Side-chain swaps in a nanobody against a helix-turn-helix protein

The target was a helix-turn-helix domain-containing protein from Actinomycetes. Its site was a largely helical surface bearing a tryptophan, a tyrosine and an arginine, with more arginines on nearby strands and loops.

Target sequence: MTQPNTDAPNANAAPEPPRLFTVTETSERLRVSRWQVYALINRRRLKTIRIGRRRLIAEPDLTALIKELRDEGESL

Starting nanobody (VHH): QVQLVESGGGLVQAGDSLRVSCAGSGFTHKFDMMGWFRQAPGKEREFVASIDDDGSTDYADSVRGRFTISRDNAESMMYLQMNSLKPEDTAVYYCAAMVWEDEGDYEWGFKEYWGQGTQVTVSS

Folding the sequences together gives this model.
């Protein structure tokens, strides 16, 4: 019964399928090295999903990190 | 135990090329990522280049197009070919590796290994 409708406020609806990014794709979006992405993961600032040996980053978690980093820059 | 040892540093003139090498020992032969970092006097250590286990590479903007990272899996070696060197490239260059191991304290167990560094000096 899951509907892929994202227009309405769907706080209680079935989860949207998140886009997943590789570490490489994440580094490109953040404009940092992949080493820095792994450092963020090790410091628990960026959550990952492990599927077998692959580490993937869900789009909501990347978005949250970017917002957090932006907020830190504004408060300086 | 894993150790990384750099070699190949030295004094060169601006515009010269130099290749530095990183040899691994005590190894598992399994790397998630290897890379080069550098630290100039009075500055923070900065990223230079990396190569992962599928051969994908990253470069800092300051070295892109001049430096090439590579590895020789048969010899357990990693290299950094540095062309068109500038005085600004003067630094201690460090080899590093990030390896996922079964560590007891963290879910992911990434362990960082660092070499002792090799000095590269570029004079005018």
């Amino acid at each position: 019964m899951t509907q892929p409708n994202t227009d309405a406020p769907n706080a209680n609806a079935a989860p949207e399928p998140p886009r997943l990014f590789t570490v490489t794709e994440t580094s490109e979006r953040l404009r940092v090295s992949r080493w820095q992405v792994y450092a963020l993961i090790n410091r628990r600032r960026l959550k990952t999903i492990r599927i077998g040996r692959r580490r993937l980053i869900a789009e909501p978690d990347l978005t949250a990190l970017i917002k957090e980093l932006r907020d830190e820059g504004e408060s300086l | 135990q894993v150790q990384l040892v750099e070699s190949g540093g030295g004094l060169v003139q601006a515009g010269d090329s130099l290749r530095v090498s990183c040899a691994g020992s005590g190894f598992t032969h399994k790397f998630d990522m290897m890379g080069w970092f550098r630290q100039a006097p009075g500055k923070e250590r900065e990223f230079v280049a990396s190569i992962d286990d599928d051969g994908s590479t990253d470069y800092a903007d300051s070295v892109r197009g001049r430096f090439t990272i590579s590895r020789d899996n048969a010899e357990s070696m990693m290299y950094l070919q540095m062309n068109s060197l500038k005085p600004e490239d003067t630094a201690v260059y460090y080899c590093a590796a990030m390896v996922w191991e079964d560590e007891g304290d963290y879910e992911w167990g990434f362990k960082e290994y660092w070499g002792q560094g090799t000095q590269v000096t570029v004079s005018s």

Numbering is sequential along each chain, not by an antibody scheme. All structures and effects on binding were computational predictions, and none was measured. Each candidate was made from the best design so far, the incumbent.

Y106L/W108G/V110 were not varied alone: the first candidate combined Y106L/W108G/F110V, and left predicted binding about the same. In the binder's CDR3 loop, Trp108 had rested against target Ile41, Arg44 and Arg55, and glycine gave up nearly all of that. Val110 kept the phenylalanine's contacts with target Tyr38 and Asn42 and added Ile41. New contacts, including a salt bridge from binder Asp102 to target Arg50, may have compensated. The swaps were not kept.

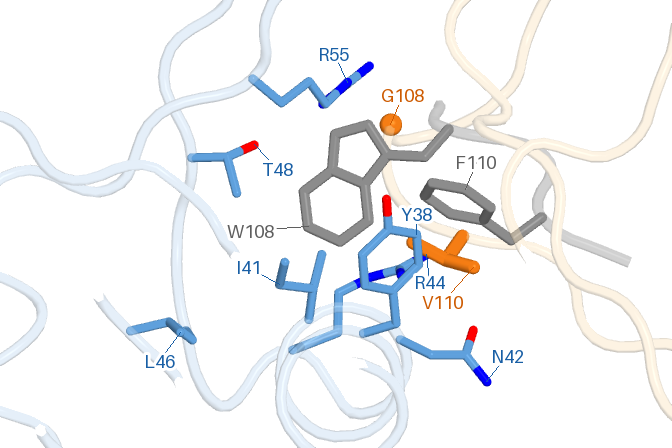
F110V and W108G near target Tyr38, Ile41, Asn42 and Arg44, with old side chains gray, new ones orange and target residues blue. These views use one predicted model apiece and draw its polar contacts as dashes; the discussion ignores those that don't recur across predictions.

M98F/W100P/Y106L/W108G made no appreciable difference to the prediction, so the starting design stayed. Binder Met98 had lain against target Trp35 and Tyr38, but this candidate could not be placed reliably, leaving no contacts to explain the tie.

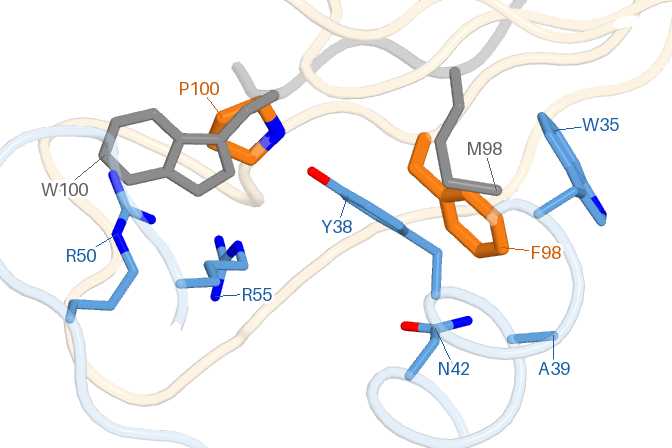
M98F and W100P with target Trp35, Tyr38, Arg50 and Arg55.

With G35V/D58H/W108Q/E112I, the modelled interaction got weaker, and its geometry was uncertain. Binder Asp58, in CDR2, had held target Arg34 by a salt bridge and a hydrogen bond to its backbone. Histidine lacks the negative charge, one plausible cost among these swaps.

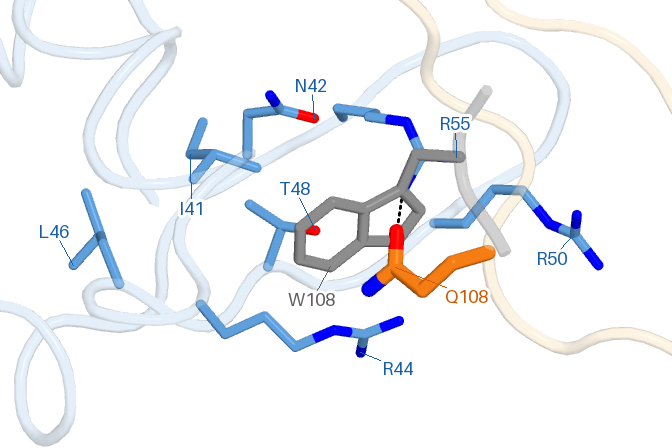
W108Q with target Ile41, Arg44 and Arg55.

M33L/D53L/F110V brought a large predicted gain and became the incumbent. In CDR1, binder Leu33 met target Arg34, Trp35 and Tyr38, as methionine had. Binder Leu53 made no lasting contact, and Val110 kept only target Tyr38. Elsewhere, binder Asp32, Phe47 and Asp58 gained packing against target Tyr38, Trp35 and Arg34, respectively. The helix may have seated more snugly, but no single swap could be credited.

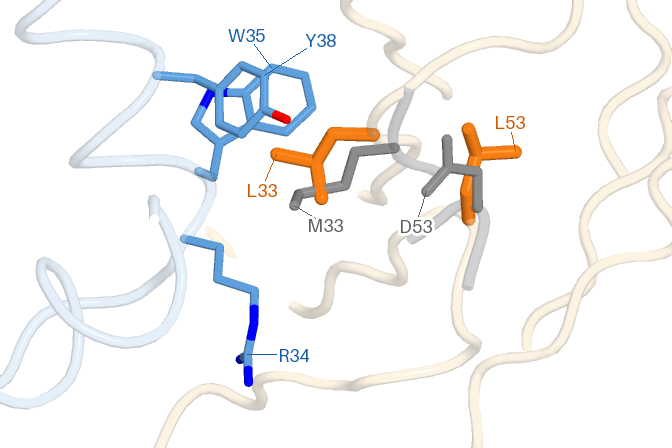
M33L and D53L with target Arg34, Trp35 and Tyr38.

S56N/M98Y/W108G/K111I was predicted to bind better, and all four swaps were carried forward. Binder Tyr98 kept methionine's contacts with target Trp35 and Tyr38 and extended to Ala39 and Asn42, suggesting that a broad ring suited this helix face. Binder Asn56 leaned on target Arg34, which serine had only grazed. The backbone hydrogen bond at binder position 108 moved from target Arg44 to Thr48, and binder Val110 gained one to target Asn42.

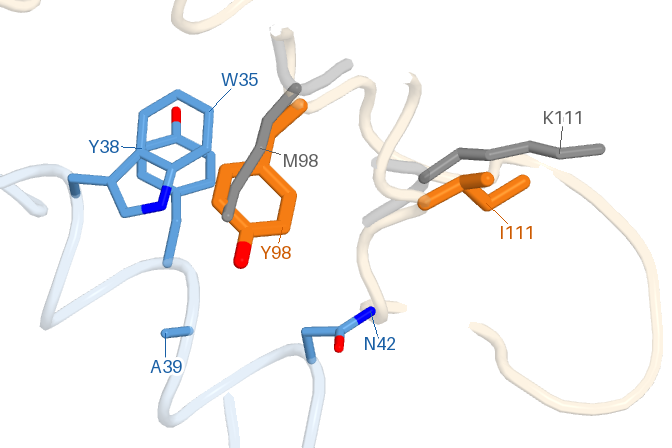
M98Y and K111I with target Trp35, Tyr38, Ala39 and Asn42.

H29E/N56W/V110F/I111S produced a large predicted loss. Binder Phe110 still reached target Tyr38 and Ile41 but lost valine's packing and backbone hydrogen bond with Asn42. Binder Trp100 also came away from target Tyr38 and Ile41, so the bulkier ring may have rearranged CDR3.

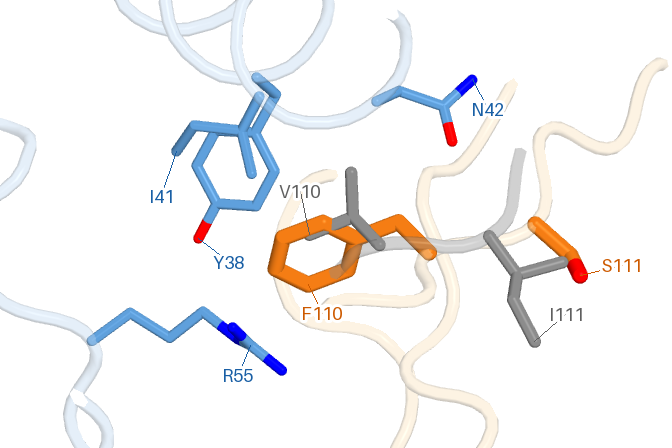
V110F and I111S with target Tyr38, Ile41, Asn42 and Arg55.

After Y98S/W100R/E101G/G108N, the modelled interaction was far weaker, with no dependable placement. Serine could hardly cover the helix as binder Tyr98 had. Adding an arginine and removing a glutamate also made CDR3 more positive, probably a poor match for an arginine-rich surface.

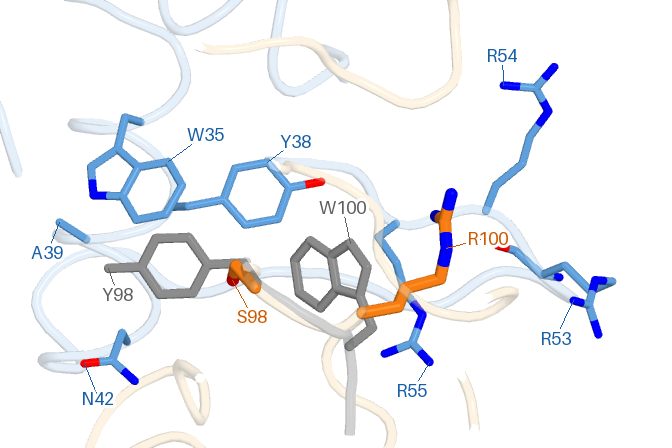
W100R and Y98S, overlaid on the earlier design's pose, with target Trp35, Tyr38, Asn42 and Arg55.

D32Q/D58F/E101R/I111V was predicted to bind far worse. Binder Phe58 lost all of aspartate's contacts with target Ser33 and Arg34, and binder Asn56 left that arginine too. The other swapped positions kept similar contacts, making the missing carboxylate the likeliest cause.

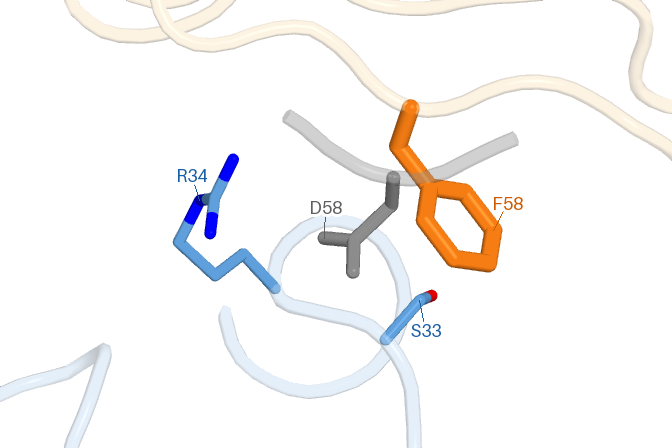
D58F with target Ser33 and Arg34.

N56K/A96P/Y106S/V110T weakened the modelled interaction greatly. Binder Thr110, shaped like valine but polar, kept target Ile41 and Asn42 while losing Tyr38. Binder Ser106 dropped tyrosine's hydrogen bond to target Arg44, and Lys56 put a positive charge beside target Arg34, whose backbone lost its hydrogen bond with binder Asp58. New contacts elsewhere apparently did not make up the difference.

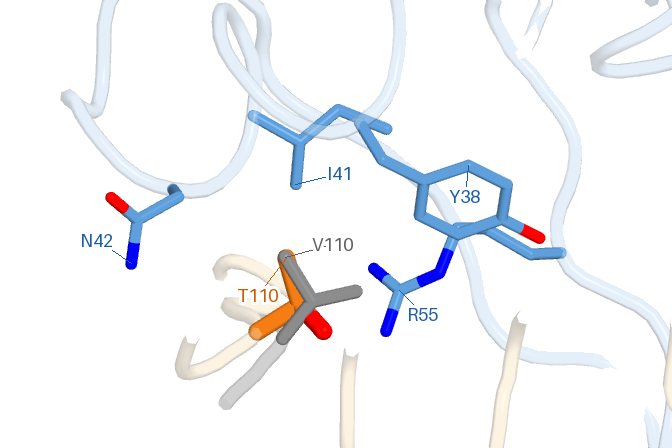
V110T with target Tyr38, Ile41, Asn42 and Arg55.

For D32L/L33E/S50D/D58Y, the predicted loss was large, and no trustworthy complex emerged. Binder Leu33 had nestled against target Trp35 and Tyr38, and binder Ser50 had brushed the same tryptophan. Burying acids there would probably be costly, as would losing binder Asp58's salt bridge.

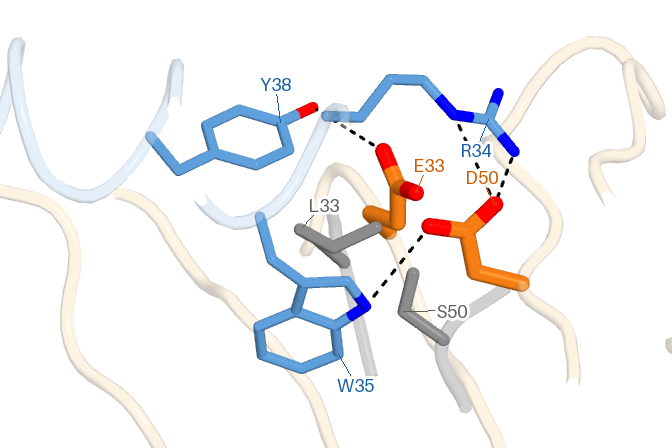
L33E and S50D with target Arg34, Trp35 and Tyr38.

D52M/A96Y/G109L/I111N was expected to bind far worse and could not be positioned with confidence. Methionine could not replace the salt bridge from binder Asp52 to target Arg34. Tyrosine may also have been too large for the place where binder Ala96 met target Trp35.

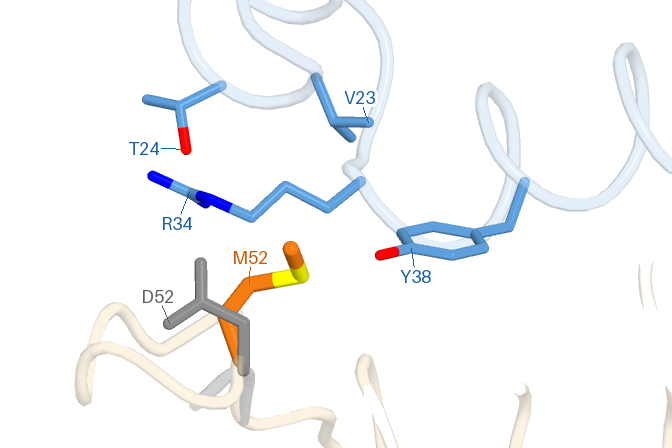
D52M, overlaid on the earlier design's pose, with target Thr24, Arg34 and Tyr38.

L33V/D102N/G108R/E112V gave a predicted loss. The shorter binder Val33 kept target Trp35 and Tyr38 but no longer reached Arg34. Neutral Asn102 in the binder gave up salt bridges to target Arg50 and Arg55, and binder Arg108 lacked glycine's backbone hydrogen bond to target Thr48. Any of these could have contributed.

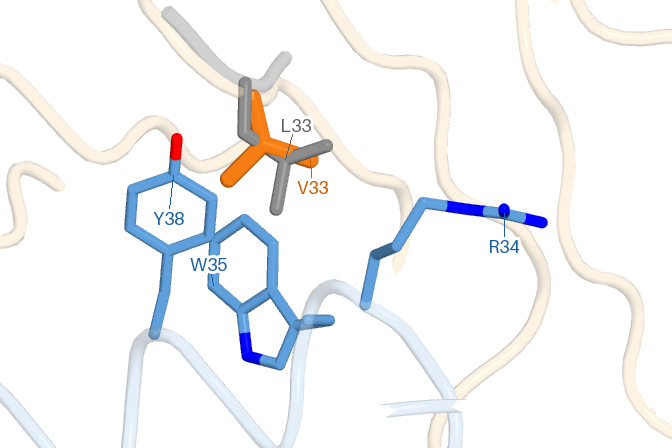
L33V with target Arg34, Trp35 and Tyr38.

The modelled interaction got weaker with G35N/N56D/Y106H/I111R. An added acid beside target Arg34 might seem attractive, yet binder Asp56 only skimmed it, and binder Asp58 lost its salt bridge and hydrogen bond there. Binder His106 also lost tyrosine's bond to target Arg44. The placement of a charge seemed to matter as well as its sign.

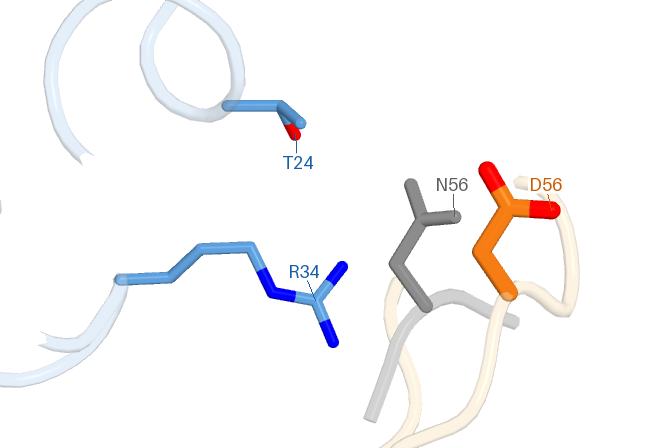
N56D with target Thr24 and Arg34.

D32E/W100P/G104S/G109D made the modelled interaction stronger and became the incumbent. Binder Asp32 had simply rested against target Tyr38. Glutamate, one carbon longer, added a hydrogen bond to it and salt bridges to target Arg50 and Arg55. Binder Asp109 paired with target Arg44, where glycine had made no stable contact. These pairings may have outweighed the loss of binder Trp100's broad contacts, as proline lay against only target Arg50.

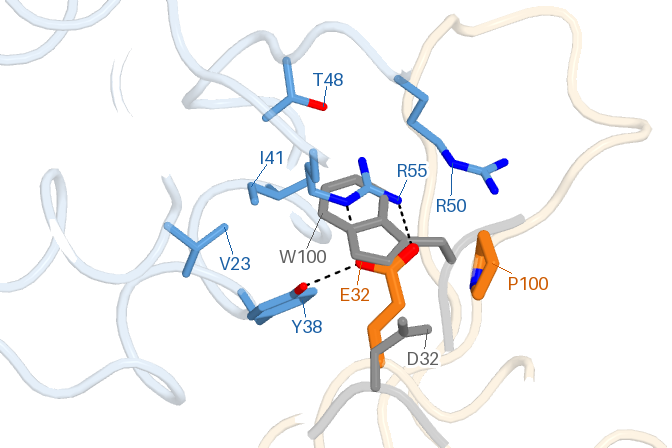
W100P and D32E with target Tyr38, Ile41, Arg50 and Arg55.

L33Y/N56E/D109L/V110F led to a large predicted loss, with no reliable bound arrangement. Leucine removed the charge that had paired binder Asp109 with target Arg44. Rings in place of binder Leu33 and Val110 may also have crowded target Tyr38, which both had touched.

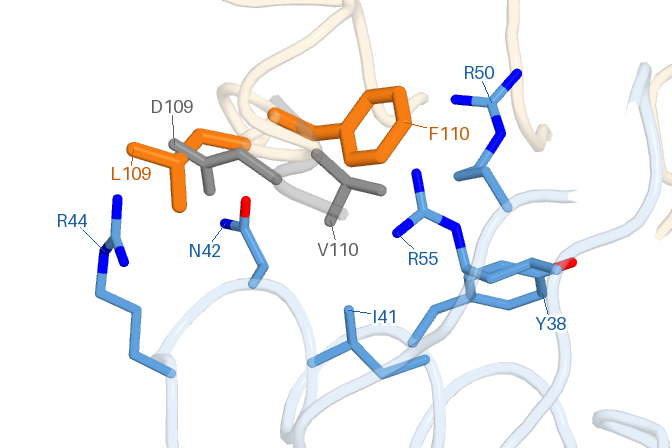
V110F and D109L with target Tyr38, Ile41, Asn42 and Arg44.

D58Y/P100Y/S104Q/I111W was predicted to bind far worse, and its position on the target was unresolved. Losing binder Asp58's hold on target Arg34 was again a plausible reason, although the other swaps all added bulk.

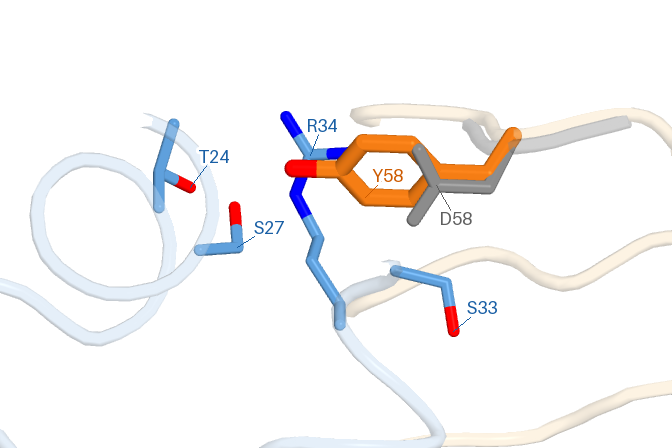
D58Y, overlaid on the earlier design's pose, with target Ser33 and Arg34.

The best design overall was the incumbent left by D32E/W100P/G104S/G109D, which also carried M33L/D53L/F110V and S56N/M98Y/W108G/K111I. It was predicted to bind far better than the start, with a confidently modelled interface.

Final sequence: QVQLVESGGGLVQAGDSLRVSCAGSGFTHKFELMGWFRQAPGKEREFVASIDLDGNTDYADSVRGRFTISRDNAESMMYLQMNSLKPEDTAVYYCAAYVPEDESDYEGDVIEYWGQGTQVTVSS

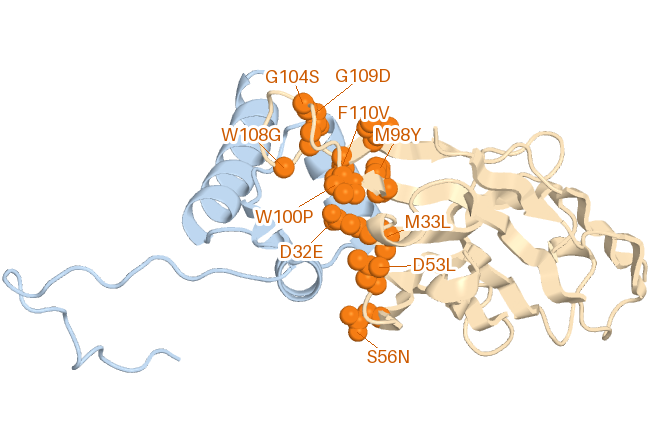
The whole final complex, with the target pale blue, the binder pale orange and side chains that differ from the start as orange spheres.

The predictions favored a hydrophobic center bordered by well-placed acids, though swaps always came in groups and individual roles remained inferences. At the center, binder Leu33 and Tyr98 covered target Trp35 and Tyr38, while binder Phe37, Phe47 and the small Ala96 also met that tryptophan. A compact, nonpolar Val110 in the binder fitted against target Tyr38, Ile41 and Asn42. At the border, binder Asp52 and Asp58 paired with target Arg34, Glu32 with target Arg50 and Arg55, Asp102 with target Arg50, and Asp109 with target Arg44. The binder's tryptophans at 100 and 108 were dispensable alongside suitable swaps.

The predictions argued against removing those acids, especially binder Asp58, whose replacement always accompanied a loss. They also suggested avoiding charge at binder position 33, large rings at 33, 96 or 110, a small polar residue at 98, and extra positive charge facing the target's arginines.